One histidine gives this site its character. Our target is an HPr family phosphocarrier protein from Verrucomicrobiota, and in this family a conserved histidine carries the phosphoryl group. Beside it lie helices that present a mix of hydrophobic, polar and positively charged side chains to our binder, a nanobody of 119 residues.

Here is the target: MKTTKVVVPWEGGLHLRPAADLVNVARKSNSSLTLRLGEKRASLRSIVSLVTLCATMGTPLVLEANGEDEERASQKIVQIFSHPQH

Here is the starting nanobody: QVQLQESGGGLVQAGGSLRLSCAASGYTISTNENGWYRQAPGKEREFVAAINSGGSTKYADSVKGRFTISRDNAKNTVYLQMNSLKPEDTAVYYCAAAVLEDDDYKYYWGQGTQVTVSS

Backbone model:
């Protein structure tokens, strides 16, 4: 299992558009991908779960990746968090 | 072309109820993800409620127990039942969809409907 800290960079927070971008990466991976905000958890296979985190700009999250391509999948997710524009 | 049309907003006293409707066209709501967001003046748009293709629902903590998202698949319409309304619920409410197209989710917004809760 690989864990990585990310910070929400979008002015509107983790809303519908970045959630869809994250899910699009996760759907094409062979790993289980989860974002954690304290005790709240959201699967990256569910847009609804992601937006329910209600994570605002500047919120630190933990990305958990577990699977055959966990390193590559984690890197792709981190790249999405590196682009603060939609 | 995907379109989302909200209706049912208006002025209501605190403690009252409203039901919002979102008529969807250009996609099937039962096989995609739908939700409601709201935006008060000068604030960021925030998540309110969502329903996935399997019918599972989720809510923001601020509305849990007071609001209920539902759908009528035959009418291709998503609803938000809002009970025990408070002045802080005053906002423009937007219907939203995440629609699977060509192996990627695309996102769509409605035009919004105003909800005003007076003291």
């Amino acid at each position: 299992m690989k864990t990585t800290k990310v910070v929400v960079p979008w002015e509107g927070g983790l809303h519908l558009r970045p959630a869809a971008d994250l899910v699009n990466v996760a759907r094409k991976s062979n790993s289980s991908l989860t974002l954690r905000l304290g005790e709240k958890r959201a699967s990256l296979r569910s847009i609804v779960s992601l937006v329910t985190l209600c994570a605002t700009m500047g919120t630190p999250l933990v990305l958990e990746a577990n699977g055959e391509d966990e390193e590559r999948a984690s890197q792709k997710i981190v790249q999405i968090f590196s682009h603060p524009q939609h | 072309q995907v379109q989302l049309q909200e209706s049912g907003g208006g002025l209501v006293q605190a403690g009252g109820s409203l039901r919002l409707s979102c008529a969807a066209s250009g996609y099937t709501i039962s096989t995609n993800e739908n939700g409601w967001y709201r935006q008060a003046p000068g604030k960021e748009r925030e998540f309110v409620a969502a329903i996935n293709s399997g019918g599972s629902t989720k809510y923001a903590d601020s509305v849990k127990g007071r609001f209920t998202i539902s759908r009528d698949n035959a009418k291709n319409t998503v609803y938000l039942q809002m009970n025990s309304l408070k002045p802080e619920d005053t906002a423009v409410y937007y219907c939203a969809a995440a629609v699977l197209e060509d192996d990627d989710y695309k996102y769509y917004w409605g035009q919004g409907t105003q909800v005003t809760v007076s003291s």

All the structures and binding outcomes that follow are computed, not measured. Numbering runs sequentially along each chain, with no antibody scheme. We compare each variant with the reference, the best design so far, beginning with the starting nanobody.

## Variant 1: K58R

K58R ranks about the same as the reference. The binder's Lys58, in CDR2, rests against the target's Val48 and Thr52, and arginine does likewise. Both side chains are long and positive, which probably makes them interchangeable here. We keep lysine.

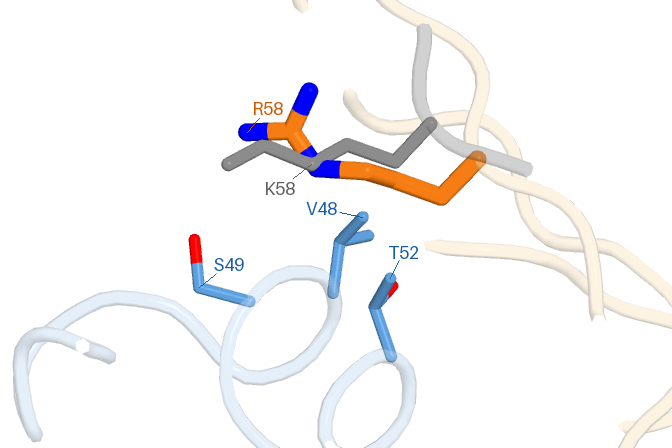
K58R is shown with the old side chain in gray, the new one in orange, and the target's Val48, Ser49 and Thr52 in blue. Each close-up shows one of several predicted models, with close polar atoms joined by dashes; the text goes by what most predictions agree on, which may be fewer bonds.

## Variant 2: N52R+D104Q+Y105E

With N52R+D104Q+Y105E, predicted binding is far weaker. In the reference, CDR2's Asn52 only grazes target Val48. In CDR3, Asp104 forms a salt bridge with target Lys28, while Tyr105 lies against target Val23, Arg27 and Ile47. The variant has no reliable pose. Removing a charge pair and putting a carboxylate beside hydrophobic residues could both hurt, but we cannot divide the blame.

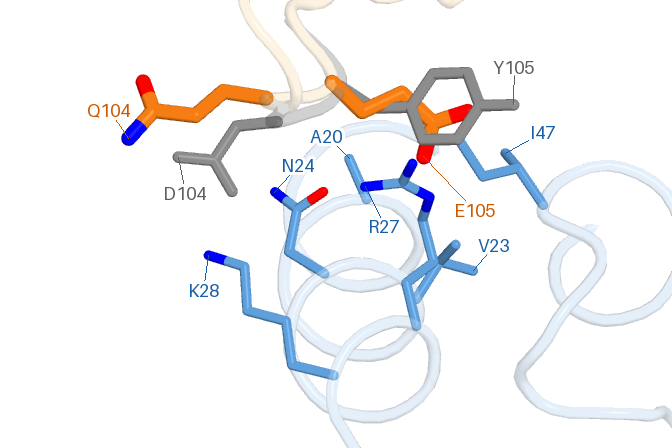
Y105E and D104Q are overlaid on the reference pose, near target Val23, Asn24, Arg27, Lys28 and Ile47.

## Variant 3: G54N+D104E+Y107F

The predicted effect of G54N+D104E+Y107F is neutral. Binder position 54, in CDR2, makes no lasting contact before or after. In CDR3, Glu104 preserves the salt bridge to target Lys28, and Phe107 covers target Leu16 and Arg17 as tyrosine does. Elsewhere, gains and losses may cancel; the binder's Trp109, for instance, trades target Leu16 for His15. The reference stays.

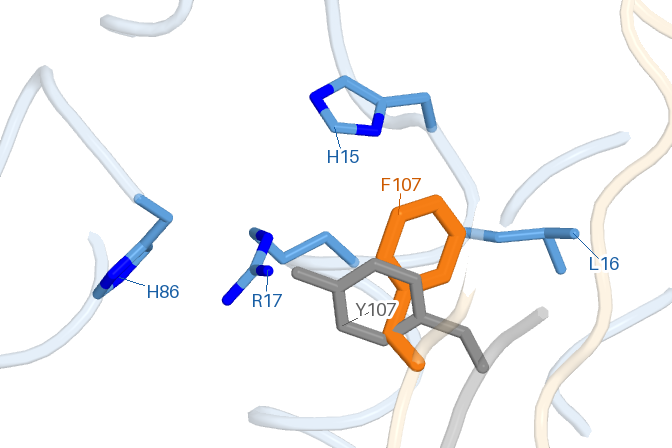
Y107F appears with target His15, Leu16, Arg17 and His86.

## Variant 4: E33G+K58I+Y107F

E33G+K58I+Y107F ranks worse. Glycine removes the CDR1 side chain that hydrogen-bonds to the backbone of target Val48, and isoleucine puts a shorter, branched group where the binder's Lys58 meets target Val48 and Thr52. Either might matter more than the lost hydroxyl at binder position 107, but without a dependable pose this remains a guess.

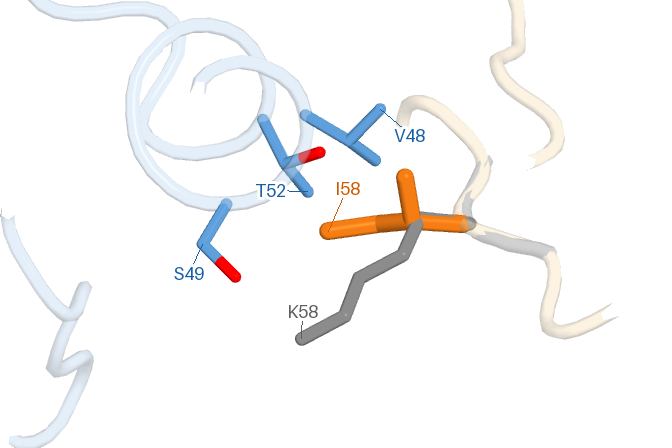
K58I is laid onto the reference pose beside target Val48, Ser49 and Thr52.

## Variant 5: K58I+D104E+Y105M

K58I+D104E+Y105M is computed to be strongly unfavorable. Binder position 104 keeps its charge, but position 58 loses its lysine, and position 105 loses the ring that covers target Val23, Arg27 and Ile47. The variant cannot be placed with confidence, and the three effects are entangled.

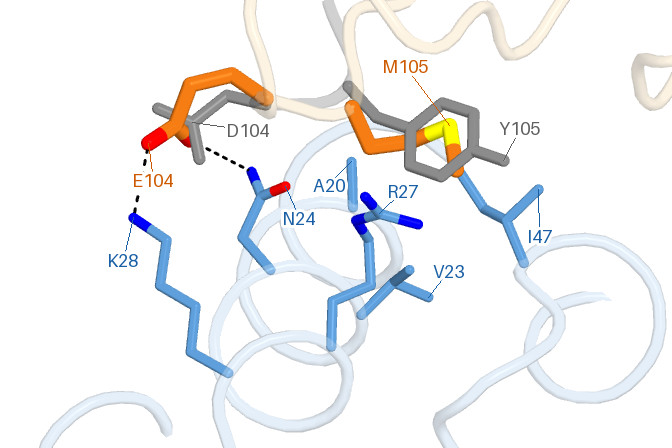
Y105M and D104E are shown among target Val23, Asn24, Arg27, Lys28 and Ile47.

## Variant 6: Y105M

On its own, Y105M has a negative predicted effect. The new contacts are uncertain, but the edit is isolated. Methionine is hydrophobic, yet narrower and more flexible than tyrosine, so this reference seems to depend on a broad ring against target Val23, Arg27 and Ile47.

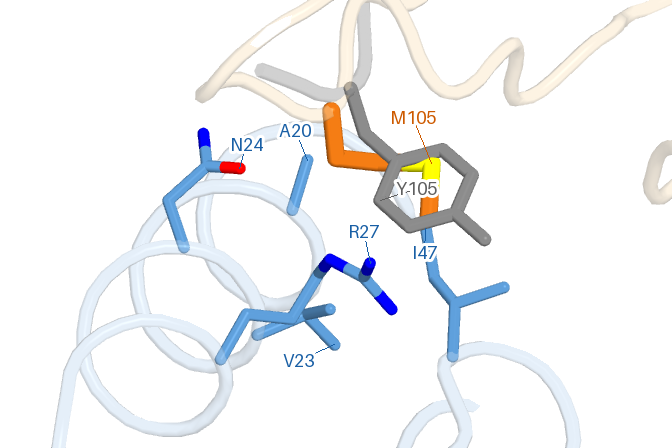
Y105M is drawn with target Ala20, Val23, Asn24, Arg27 and Ile47.

## Variant 7: E33H+N52L+Y107F

For E33H+N52L+Y107F, predicted binding is far stronger, and this variant becomes the reference. The binder's His33 gives up glutamate's hydrogen bond to the target Val48 backbone and settles against target Leu16 and Ile47. Its Leu52 engages target Val48 and Val51, where asparagine hardly reaches Val48. Its Phe107 stays on target Leu16 and Arg17.

The pose also shifts. Framework Tyr37 now hydrogen-bonds to target His15 and the Arg17 backbone, and framework Glu44 meets target Gln85. The binder's Phe47 leaves target Val51 and Thr52, and its Ala50 leaves target Val48. A plausible reading is that positions 33 and 52 now suit a hydrophobic surface better, although no single edit can claim the gain.

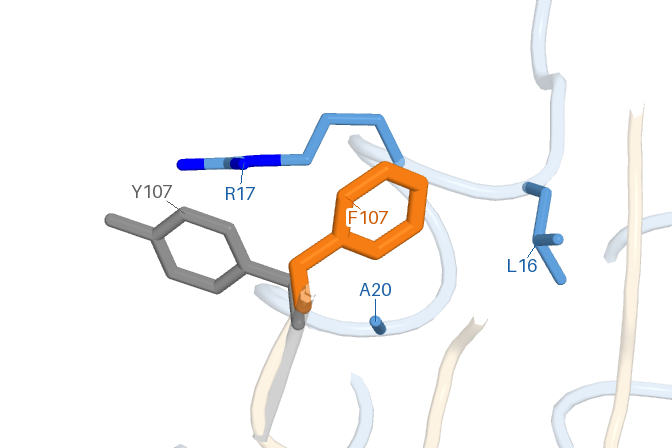
Y107F is shown near target Leu16, Arg17 and Ala20, with the old binder laid onto the new pose.

## Variant 8: L52R+D104E+Y105W

L52R+D104E+Y105W ranks far worse than this new reference. Arginine brings a charge to where the binder's Leu52 sits on two target valines, and tryptophan may be too bulky for tyrosine's place beside target Val23 and Ile47. No trustworthy pose emerges to distinguish these explanations.

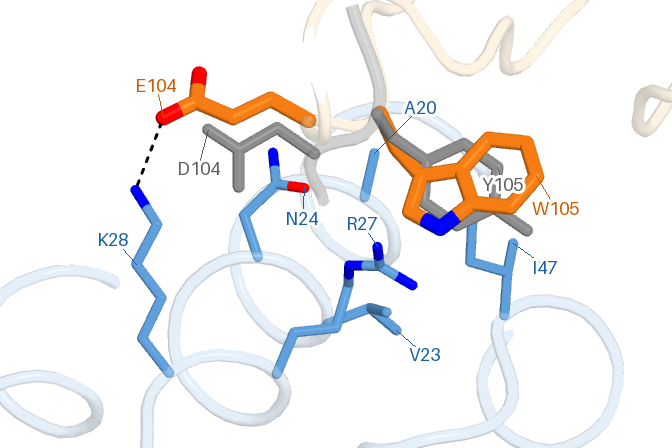
Y105W and D104E appear with target Val23, Asn24, Arg27, Lys28 and Ile47.

## Variant 9: G54N

G54N is computed to be favorable, and we carry it forward. The binder's Gly54 has no stable contact, whereas Asn54 leans on target Val48, apparently extending the patch that binder Leu52 covers. The same edit makes no lasting contact in variant 3, so its value may depend on the shifted pose.

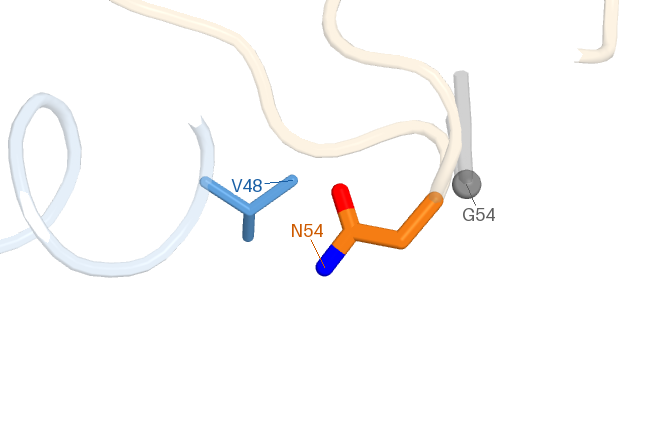
G54N is shown beside target Val48.

## Variant 10: Y105M

This time, Y105M leaves predicted binding essentially unchanged. The binder's Met105 retains the contacts with target Val23 and Ile47, keeps its backbone hydrogen bond to target Asn24, and adds target Ala20. Meanwhile, binder Asn54 and Asp104 lose their packing against target Val48 and Asn24, respectively. Compare variant 6: the remodelled interface seems less dependent on the ring. Tyrosine stays in the reference.

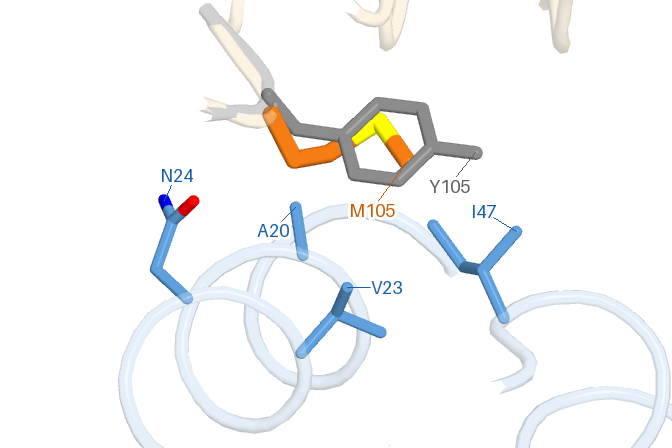
Y105M is seen with target Ala20, Val23, Asn24 and Ile47.

## Variant 11: G35R+D103G+D104P

The predicted effect of G35R+D103G+D104P is strongly negative. CDR1's Gly35 just brushes target Leu16, and arginine may not fit there. In CDR3, proline removes the salt bridge to target Lys28, and together with glycine it could reshape the backbone that hydrogen-bonds to target Arg27. These are inferences from the reference, since the variant's pose is unresolved.

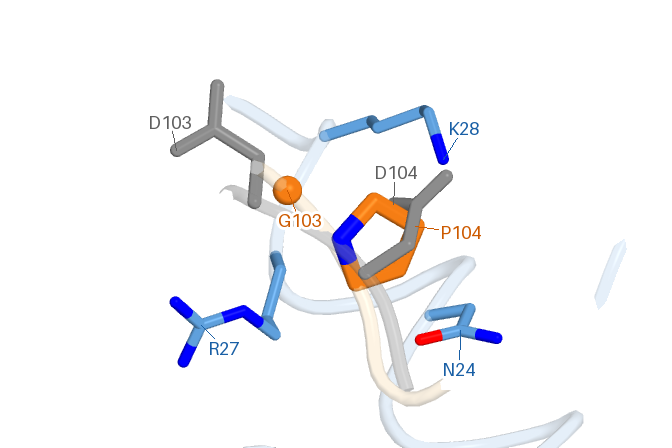
D104P and D103G are overlaid on the reference pose by target Asn24, Arg27 and Lys28.

## Variant 12: D104S

D104S ranks level with the reference and is not kept. Serine loses the salt bridge to target Lys28 and scarcely reaches target Asn24. Next door, the binder's Asp103 exchanges its backbone hydrogen bond to target Arg27 for a salt bridge. Either that compensates, or the original charge pair contributes little.

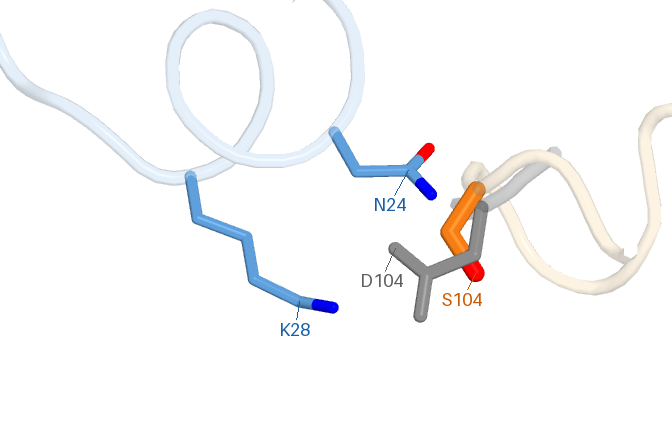
D104S is drawn with target Asn24 and Lys28.

## Variant 13: S56Y+D103N+F107D

Predicted binding is weaker with S56Y+D103N+F107D. The nanobody adopts a different pose, in which its residue 107 leaves target Leu16 and Arg17 and hydrogen-bonds to target Ser46 and the backbone of Ile47 and Val48. Binder position 103 loses its bond to target Arg27, and position 56 loses its faint touch on target Thr52. New hydrogen bonds, then, need not mean a better design; here they may not repay the lost aromatic packing.

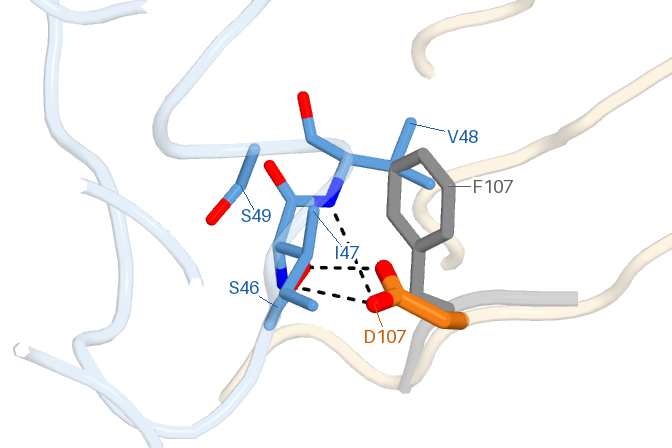
F107D appears with target Ser46, Ile47, Val48 and Ser49, with the old binder laid onto the new pose.

## Variant 14: D104Y

D104Y is computed to be neutral. The binder's Tyr104 gives up the salt bridge and spreads across target Asn24, Arg27 and Lys28. The broader packing may simply offset the lost charge, and the reference is unchanged.

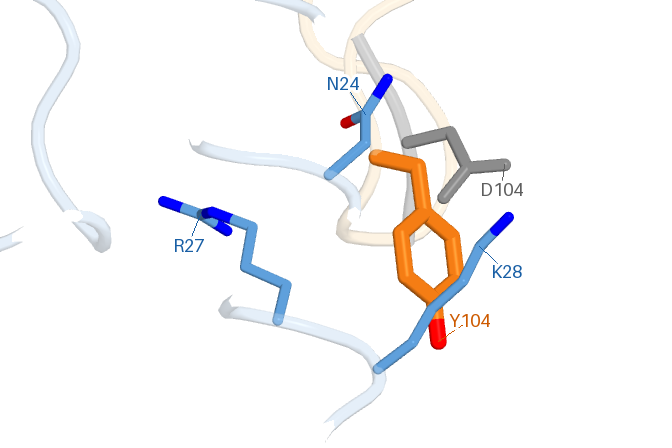
D104Y is shown against target Asn24, Arg27 and Lys28.

## Variant 15: D104W

D104W makes no appreciable difference to the ranking. Tryptophan rests on target Lys28 alone, without aspartate's salt bridge or its contact with target Asn24. We keep aspartate, but binder position 104 evidently accepts very different sizes.

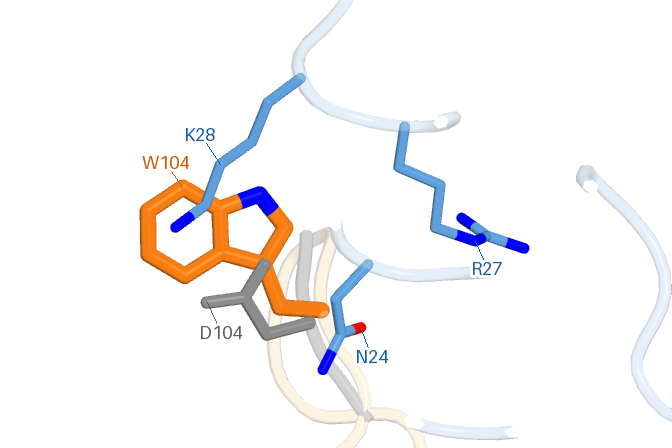
D104W is shown with target Asn24, Arg27 and Lys28.

## Variant 16: H33E+L52N+Y105M

H33E+L52N+Y105M ranks far worse. The first two edits restore the starting polar side chains where the reference meets target Leu16, Ile47, Val48 and Val51, and no convincing pose remains. Since Y105M alone is neutral in this reference, suspicion falls on those reversions, though methionine may become costly again once they are made.

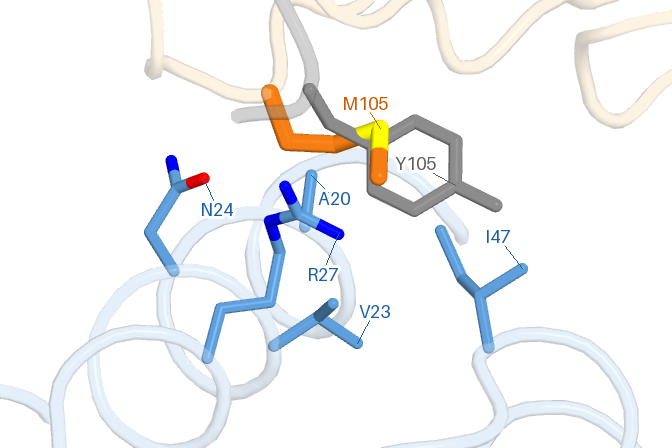
Y105M appears among target Ala20, Val23, Asn24, Arg27 and Ile47.

## Variant 17: D102W

With D102W, predicted binding stays about the same. Both side chains at this CDR3 position only skim target Arg27, so the large ring probably has little to bury. The binder's Trp109 gains a contact with target Arg17, without evident benefit, and the reference stands.

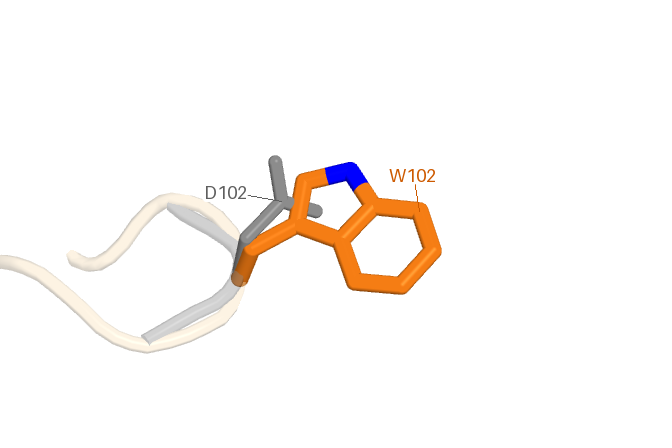
D102W is shown with no target residue close enough to draw.

## Variant 18: F107E

F107E is computed to be highly unfavorable. This single edit replaces the binder's ring on target Leu16 and Arg17 with a carboxylate. We might expect a salt bridge to that arginine, but no reliable pose appears. The likelier lesson is that this spot needs nonpolar cover for the leucine and the arginine's hydrocarbon stem.

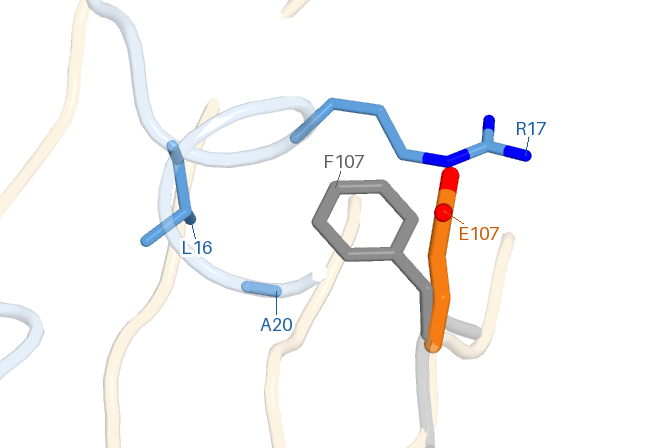
F107E is laid onto the reference pose near target Leu16, Arg17 and Ala20.

## What the predictions favor

The best design overall is variant 9. It differs from the start by E33H+N52L+G54N+Y107F, ranks far better, and has a confidently predicted interface.

Here is its sequence: QVQLQESGGGLVQAGGSLRLSCAASGYTISTNHNGWYRQAPGKEREFVAAILSNGSTKYADSVKGRFTISRDNAKNTVYLQMNSLKPEDTAVYYCAAAVLEDDDYKFYWGQGTQVTVSS

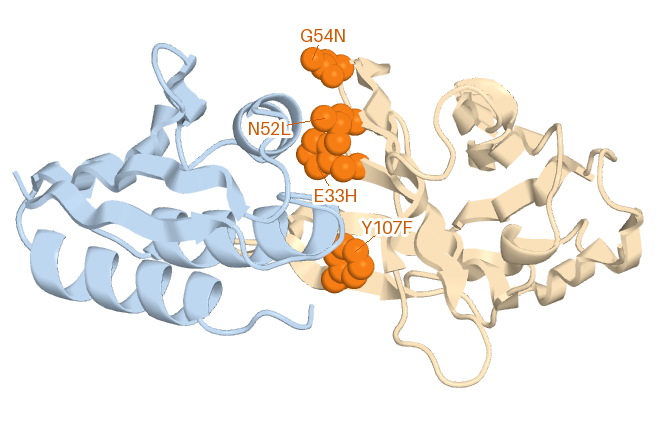
The whole final complex shows the target in pale blue and the binder in pale orange, with the side chains changed by E33H+N52L+G54N+Y107F as orange spheres.

The predictions favor a binder that covers the target's hydrophobic helical surface. Binder His33 lies on target Leu16 and Ile47, binder Leu52 on target Val48 and Val51, and binder Asn54 extends the cover of Val48. An aromatic ring at binder position 107 suits target Leu16 and Arg17. At position 105, tyrosine suits target Val23 and Ile47, with methionine tolerated only in the improved interface. Framework Tyr37 supplies hydrogen bonds to target His15 and the Arg17 backbone.

Other binder positions are more forgiving: 104 accepts serine, tyrosine or tryptophan, and 102 accepts tryptophan, all without predicted gain. The predictions argue most directly against an acid at 107. On the weaker evidence of combined edits, they also disfavor arginine at 35 or 52, glutamate or tryptophan at 105, glycine and proline at 103 and 104, and a return to glutamate and asparagine at 33 and 52.